# Minibinder mutations against a winged helix-turn-helix domain

The target is a winged helix-turn-helix domain-containing protein from Coriobacteriales.

Target sequence: MRAHLARSERSSERAVVGFSCGTSIDFGAREARVNGRPVELARKDFDIVALLAKRPGQVFDRAMVHDLAWDEPGDPSVVTEHIRRIRRAFAQAGCETDPIATQWGVGYSWRA

Starting binder: MNDEELIEALESALRRANAGEIDLRELMDEMEEIAERADDPGFAKEIRSIVAEARRSGKDNELALNIFMLDVELILMKVEKEVRRRRQ

Structure prediction before any mutation:
């Protein structure tokens, strides 16, 4: 398993992960798409998408998202505003289902 | 409705929407009723603003609901912060 994962990740540096709403993420190119249409994400918003989507189903609370996506200390409440912007960007690209699940009172996860 | 009561009203609406007990249109209607009763005119204006934006989009799907719920949560966080500030 681990040797497969390491080799798969190495041989698939542009690995595209698809989800039920037609969402795909190319981690190497730093691009997200909905049914082929690019999702317009600012640099930080993509960093958060990538963080979540690399571990689908794992719940990240706001402090974890902030610590992993920001290089400097700050107020984790800004994460909520970035999630809003991410959701709007996916909606503008035509997504009708939400790629991000909110675990109310806990945090966010990428829907598997 | 004072700010502490506003917190309770916003939390109740979010909980019911998250549980699927009310849909996006019902949540928007409830937010308008809350805004009419809120004592703080700034918070009332913010609530009316997100409702107006959601109605203008015309979308009524899962993602639209979750975006609107997040707008409500952002207002809730502002009210909670203001109440906490006044108690210091």
């Amino acid at each position: 398993m681990r040797a497969h994962l390491a080799r798969s990740e190495r041989s698939s540096e542009r690995a595209v992960v698809g989800f039920s709403c037609g969402t795909s993420i190319d981690f190497g190119a730093r691009e997200a798409r909905v049914n082929g249409r690019p999702v317009e994400l600012a640099r930080k918003d993509f960093d958060i998408v990538a963080l979540l989507a690399k571990r689908p189903g794992q719940v990240f609370d706001r402090a974890m998202v902030h610590d992993l996506a920001w290089d400097e200390p700050g107020d984790p409440s800004v994460v909520t505003e970035h999630i809003r912007r991410i959701r709007r960007a996916f909606a503008q690209a035509g997504c009708e289902t939400d790629p991000i699940a909110t675990q109310w009172g806990v945090g966010y996860s990428w829907r598997a | 409705m004072n700010d502490e009561e506003l917190i309770e009203a916003l939390e109740s609406a979010l909980r019911r929407a998250n549980a699927g007990e009310i849909d996006l249109r019902e949540l928007m209607d409830e937010m308008e009723e809350i805004a009419e009763r809120a004592d703080d005119p700034g918070f009332a204006k913010e609530i009316r603003s997100i409702v107006a934006e959601a109605r203008r989009s015309g979308k009524d799907n899962e993602l639209a609901l979750n975006i609107f719920m997040l707008d409500v949560e952002l207002i809730l966080m502002k009210v909670e912060k203001e109440v906490r500030r006044r108690r210091q």

All structures and binding effects here are computed rather than measured, so they may be mistaken.

## Mutant 1: L63V/D71K

Both positions lie on the binder's fourth helix. Leu63 nestled among target Arg87, Phe90, Ala91, Cys95, Glu96 and Asp98, with a backbone-to-backbone hydrogen bond to Glu96, while Asp71 formed a salt bridge with target Arg84.

The pair was computed to be highly unfavorable relative to the starting design, and no reliable binding pose emerged. Valine may underfill the pocket, and lysine would put a positive charge beside Arg84, but the two effects cannot be separated.

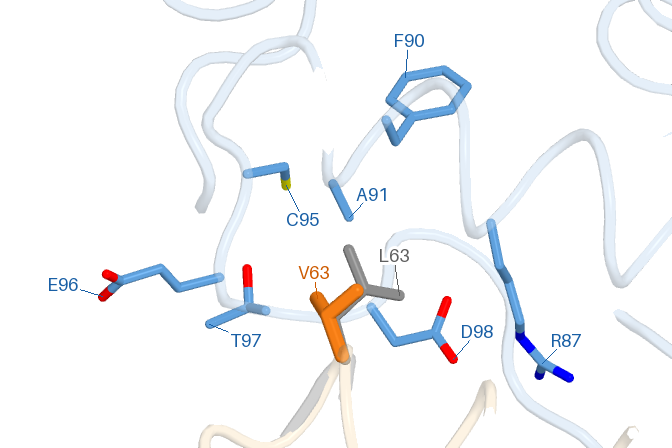
L63V laid onto the starting design's pose near target Arg87, Phe90, Ala91 and Glu96, with the old side chain gray, the new one orange and target residues blue. Here and below, any dashes link polar atoms that lie close in one sampled model; the text goes by what most predictions agree on, which may be fewer bonds.

## Mutant 2: L70W

Binder Leu70, midway along helix 4, rested against target Ile83, Arg84 and Arg87.

This mutant was expected to be a weaker binder than the start, and its placement was uncertain. Tryptophan's large, rigid ring probably needs more room than this site offers.

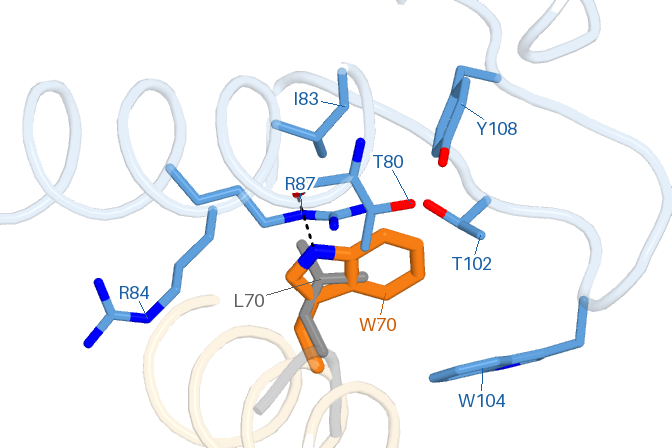
L70W with target Thr80, Ile83, Arg84, Arg87 and Trp104.

## Mutant 3: R86A

Binder Arg86, near the end of helix 4, had no lasting contact with the target.

The predicted binding was essentially unchanged, and the starting design was kept. Alanine was also out of contact, as suits a position away from the interface. Elsewhere, binder Glu53 lost its salt bridge to target Arg84, suggesting that this pairing was dispensable.

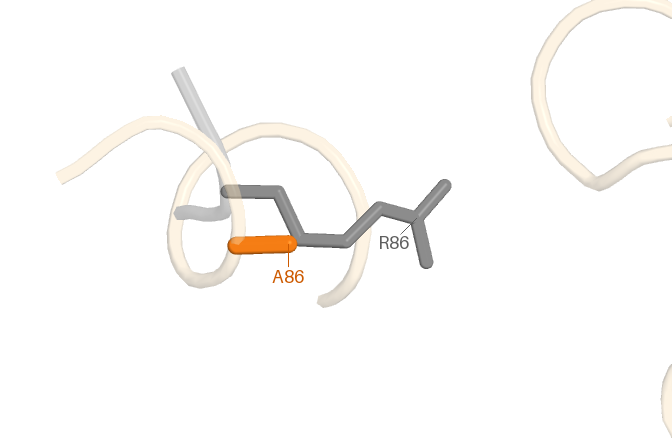
R86A, with no target residue close enough to be drawn.

## Mutant 4: N66S/E73R

On binder helix 4, Asn66 lay against target Arg87 and Asp98, hydrogen-bonding to the latter. Glu73 made a salt bridge with target Arg62.

The modelled interface deteriorated, leaving no trustworthy pose. Serine may be too short to reach Asp98, and the new arginine could be repelled by target Arg62. Either could account for the result.

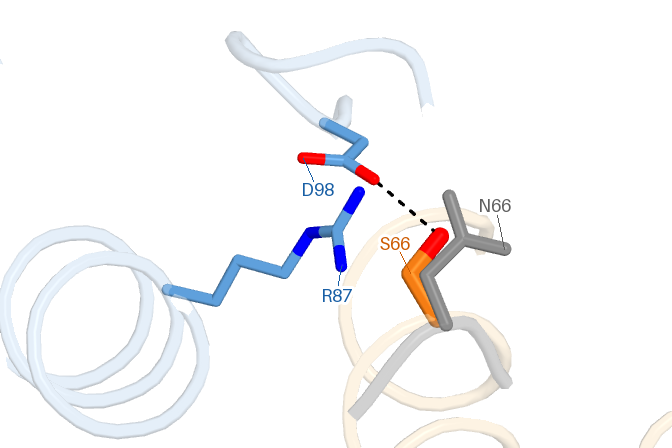
N66S beside target Arg87 and Asp98.

## Mutant 5: L63F

Here binder Leu63 changed alone. It had filled the pocket between the target helix carrying Arg87, Phe90 and Ala91 and the loop carrying Cys95, Glu96 and Asp98.

Phenylalanine was computed to be unfavorable, and the complex could not be modelled with confidence. Since both side chains are hydrophobic, shape is the likely issue: a broad, flat ring may not fit where a branched leucine does.

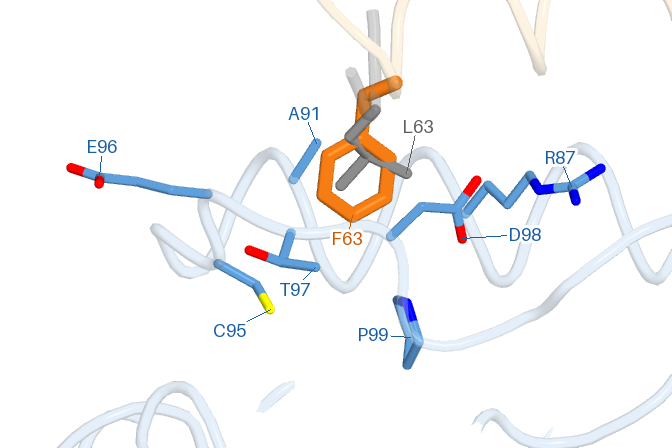
L63F among target Arg87, Ala91, Cys95, Glu96 and Asp98.

## Mutant 6: E62L/L63Q

Binder Glu62, at the start of helix 4, hydrogen-bonded to the backbone of target Asp98 and formed a salt bridge with target Arg111. Its neighbor Leu63 occupied the pocket by target Phe90 and Ala91.

A much weaker binder was expected from this pair, which had no dependable pose. Leucine cannot make glutamate's polar bonds, and glutamine would bury an amide in a partly nonpolar pocket. The individual costs are unknown.

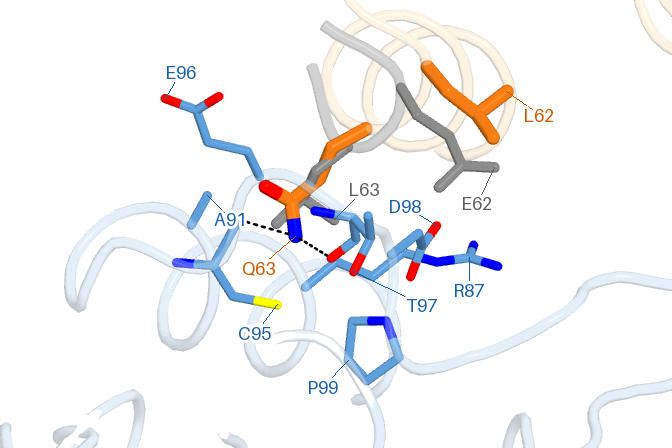
E62L/L63Q near target Arg87, Ala91, Glu96 and Asp98.

## Mutant 7: N61H/E62Q

Binder Asn61, in the loop before helix 4, touched target Glu96, and Glu62 bonded to target Asp98 and Arg111.

Together the mutations were computed to be unfavorable, with the binding mode unresolved. Glutamine keeps glutamate's shape without its charge, while histidine adds a ring where the two proteins' loops meet. Lost attraction or added crowding could be responsible.

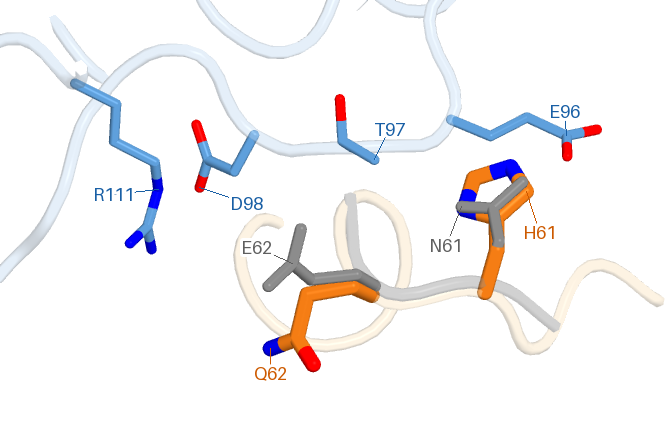
N61H/E62Q with target Glu96, Thr97, Asp98 and Arg111.

## Mutant 8: E62I

This mutation replaced only binder Glu62, the partner of target Arg111 and the Asp98 backbone.

The modelled interface was about as good as before, and the start remained the best design so far. Ile62 gave up the polar bonds and leaned against target Thr97. Binder Leu63 also gained contact with Thr97, but lost its backbone hydrogen bond to Glu96. New packing apparently offset the losses, so a negative charge did not seem essential here.

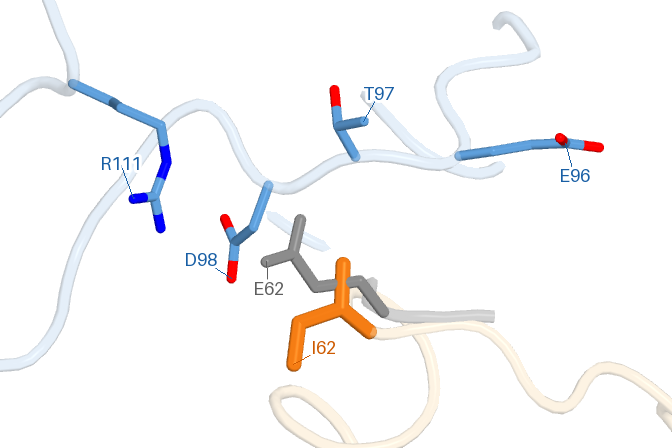
E62I next to target Glu96, Thr97, Asp98 and Arg111.

## Mutant 9: E62R

Binder Glu62, salt-bridged to target Arg111, became an arginine.

The computed effect was strongly unfavorable, and no credible pose was found. Because an uncharged isoleucine was tolerated, the missing salt bridge is an unlikely explanation by itself. More plausibly, a long, positive side chain was repelled by Arg111.

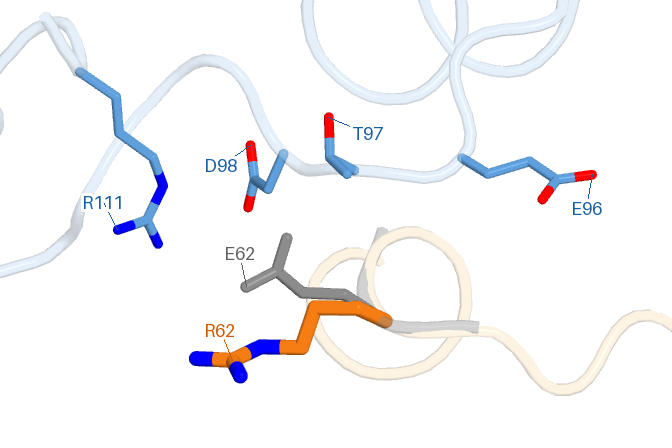
E62R next to target Glu96, Thr97, Asp98 and Arg111.

## Mutant 10: L74Q

Binder Leu74, on helix 4, lay across target Thr80 and Glu81.

With glutamine, the design was expected to bind more weakly, and its position on the target was unclear. Even polar residues have nonpolar carbons, and leucine probably covered these better than an amide, which is costly to strip of water.

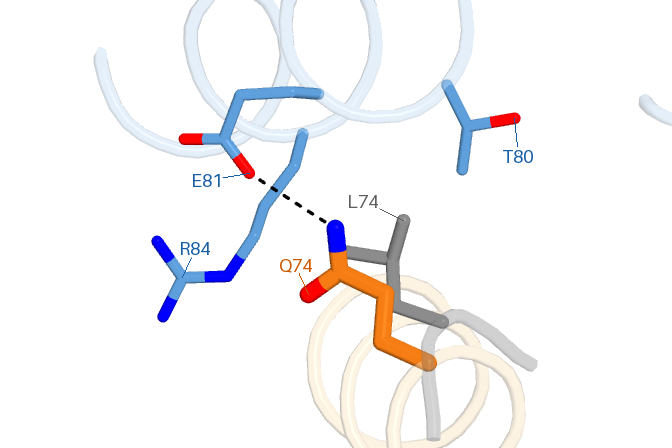
L74Q facing target Thr80, Glu81 and Arg84.

## Mutant 11: E53D/L63F

Binder Glu53 reached from helix 3 to form salt bridges with target Arg84 and Arg88. Leu63 sat in its pocket beside target Phe90.

The modelled interface worsened and had no well-defined pose. Aspartate keeps the charge with a shorter reach, but L63F alone had given a similar decline, so little can be concluded about E53D.

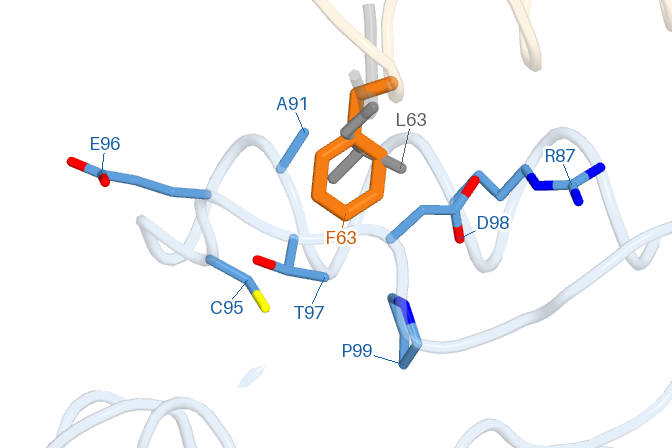
L63F with target Arg87, Ala91, Cys95, Glu96 and Asp98.

## Mutant 12: N61T/D71S

The binder's loop residue Asn61 contacted target Glu96, and Asp71 on helix 4 was salt-bridged to target Arg84.

This pair was computed to be highly favorable and became the best design so far. Thr61 still touched Glu96, and Ser71 hydrogen-bonded to Arg84, while binder Glu73 lost its salt bridge with target Arg62. A small hydroxyl may accommodate Arg84 more easily, and threonine may steady the start of the helix. The contacts do not clearly explain so large a gain, however, and neither mutation was tested alone.

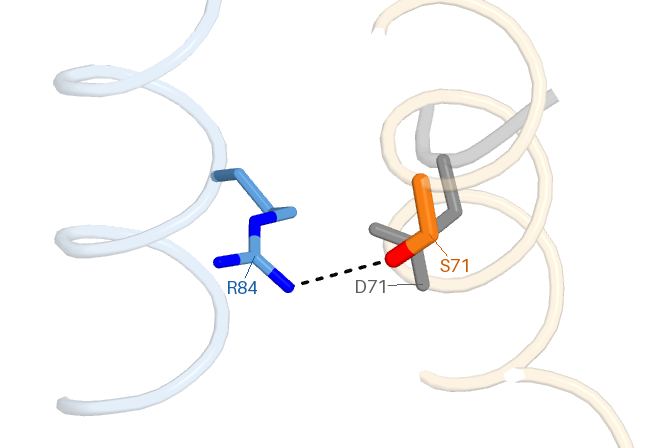
D71S beside target Arg84.

## Mutant 13: I67Y

In the N61T/D71S design, binder Ile67 on helix 4 was tucked against target Arg87 and Arg88.

The modelled interface deteriorated sharply, and no convincing pose remained. Isoleucine probably fits snugly against the arginines' nonpolar stems, where a longer tyrosine could push the two helices apart.

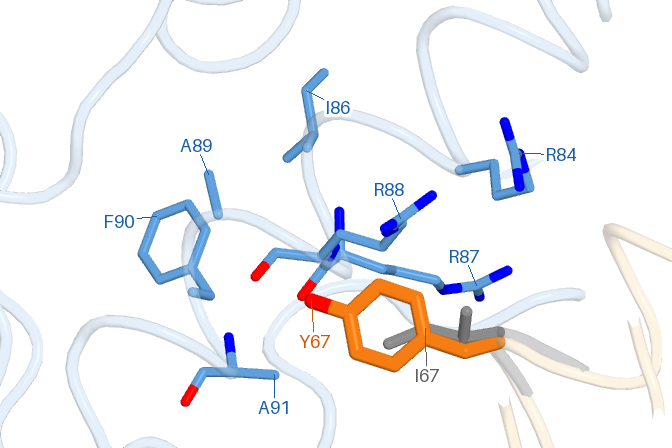
I67Y laid onto the earlier design's pose, near target Arg84, Arg87, Arg88 and Ala91.

## Mutant 14: L70T

Still on the N61T/D71S background, this mutation replaced binder Leu70, which contacted target Ile83, Arg84 and Arg87.

The result was expected to be a much stronger binder, making N61T/L70T/D71S the best design so far. Thr70 kept contact with Arg84 and hydrogen-bonded to Arg87, though it no longer reached Ile83. Binder Glu62 shifted its packing from target Asp98 to Thr97, Leu63 gained packing against target Glu96, and Glu73 met target Trp104. A compact polar residue may let the helix settle better while satisfying Arg87, which would also fit tryptophan's poor showing here.

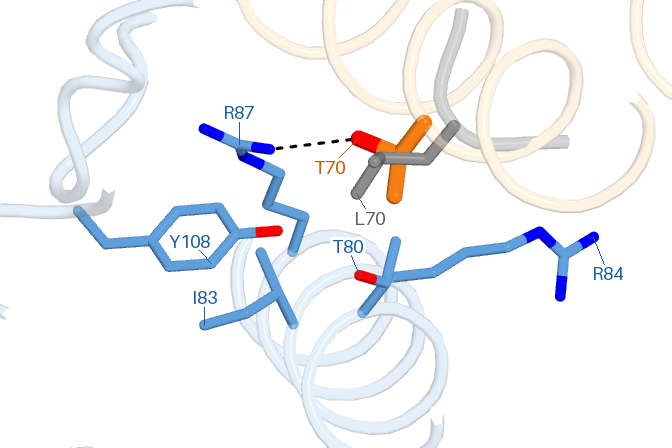
L70T with target Thr80, Ile83, Arg84, Arg87 and Tyr108.

## Mutant 15: E62G/E73K

In the best design so far, binder Glu62 touched target Thr97 and bonded to Arg111 and the Asp98 backbone. Glu73 lay against target Trp104 and was again paired with target Arg62.

Replacing both was computed to be very unfavorable, with no reliable pose. Glycine offers none of the packing that isoleucine supplied and can loosen a helix, while lysine would face the like-charged target Arg62. Both may have contributed.

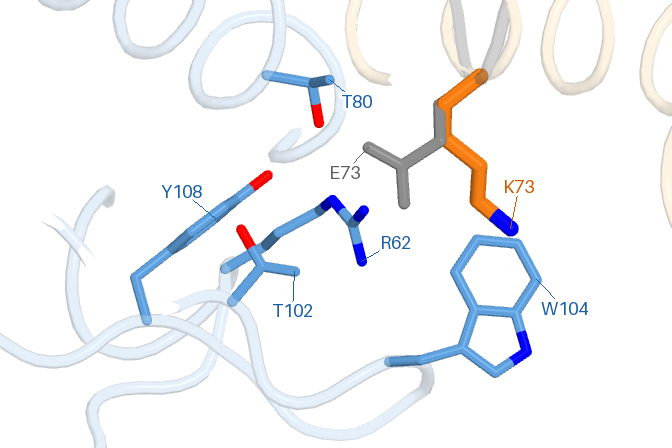
E73K laid onto the earlier design's pose, near target Arg62, Thr80 and Trp104.

## Mutant 16: L63F/E73R

Binder Leu63 filled its pocket and made the backbone hydrogen bond to target Glu96, while Glu73 engaged target Arg62 and Trp104.

Against the triple mutant, a far weaker binder was expected. Phe63 stayed in the pocket and also reached target Thr97 and Pro99, but its backbone hydrogen bond disappeared. Binder Thr61 lost target Glu96, and Glu62 lost Thr97 and its bond to Asp98. Arg73 had no salt bridge and only grazed target Thr80 and Trp104. The ring may have displaced its neighbors from the target loop, although the charge reversal could share the blame.

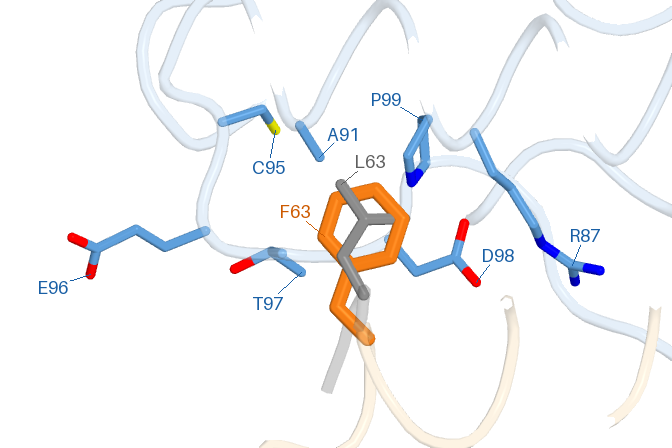
L63F surrounded by target Arg87, Ala91, Glu96, Thr97, Asp98 and Pro99.

## Mutant 17: N18E/M77Q

Binder Asn18, on helix 1, touched target Trp104, and Met77 on helix 4 rested against target Ser77 and Thr80.

The predicted binding hardly changed, so these mutations were not carried forward. Glu18 kept the Trp104 contact and hydrogen-bonded to its backbone, while Gln77 traded packing for a hydrogen bond to Thr80. Such bonds may gain little over bonds to water, or the two effects may have cancelled.

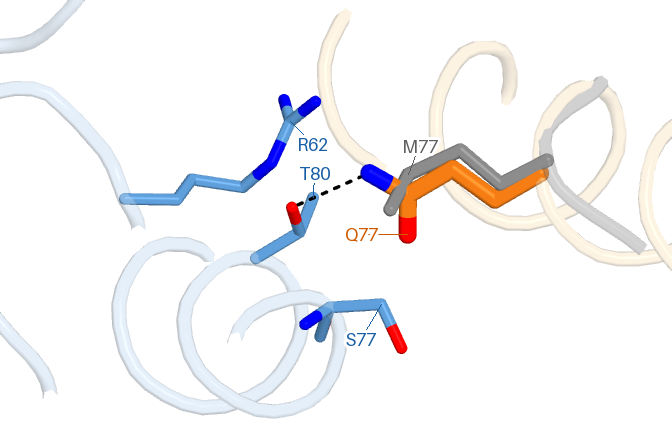
M77Q near target Arg62, Ser77 and Thr80.

## The final design and what this target favors

The best design overall was mutant 14, N61T/L70T/D71S. It had a confidently modelled interface and was expected to be a much stronger binder than the start.

Final binder: MNDEELIEALESALRRANAGEIDLRELMDEMEEIAERADDPGFAKEIRSIVAEARRSGKDTELALNIFMTSVELILMKVEKEVRRRRQ

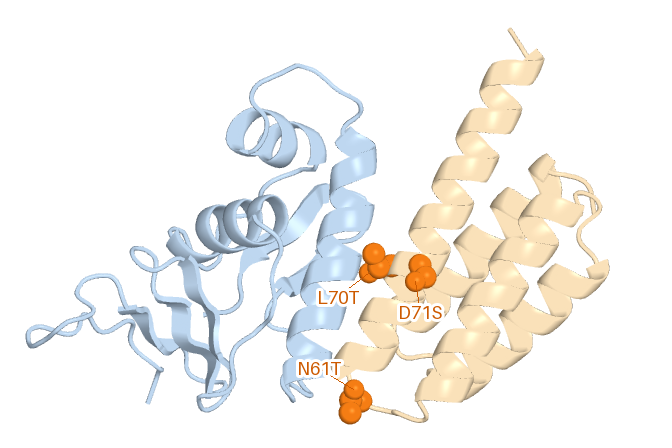
The final complex, with the target pale blue, the binder pale orange and the side chains of N61T/L70T/D71S as orange spheres.

The predictions favored an interface carried by binder helix 4, with aliphatic residues of moderate size: Leu63 in the pocket by target Phe90 and Ala91, Ile67 against Arg87 and Arg88, and Leu74 over Thr80 and Glu81. Between them, small hydroxyl side chains suited the target's arginines, with Thr70 bonding to Arg87 and Ser71 to Arg84. Only Thr70 was shown to help alone, since Ser71 arrived with Thr61.

Around this core, binder Asn66 bonded to target Asp98, and Glu53, Glu62, Glu73 and Lys81 paired with target Arg88, Arg111, Arg62 and Asp75, respectively. Binder Leu14 and Asn18 touched target Trp104. Position 62 also accepted isoleucine, and positions 18 and 77 tolerated a joint change to glutamate and glutamine.

The predictions argued against aromatic rings at binder positions 63, 67 and 70, glutamine at 74, and arginine at 62. Positive charges at 71 and 73, which also face target arginines, looked risky too, though they were only tested alongside other mutations.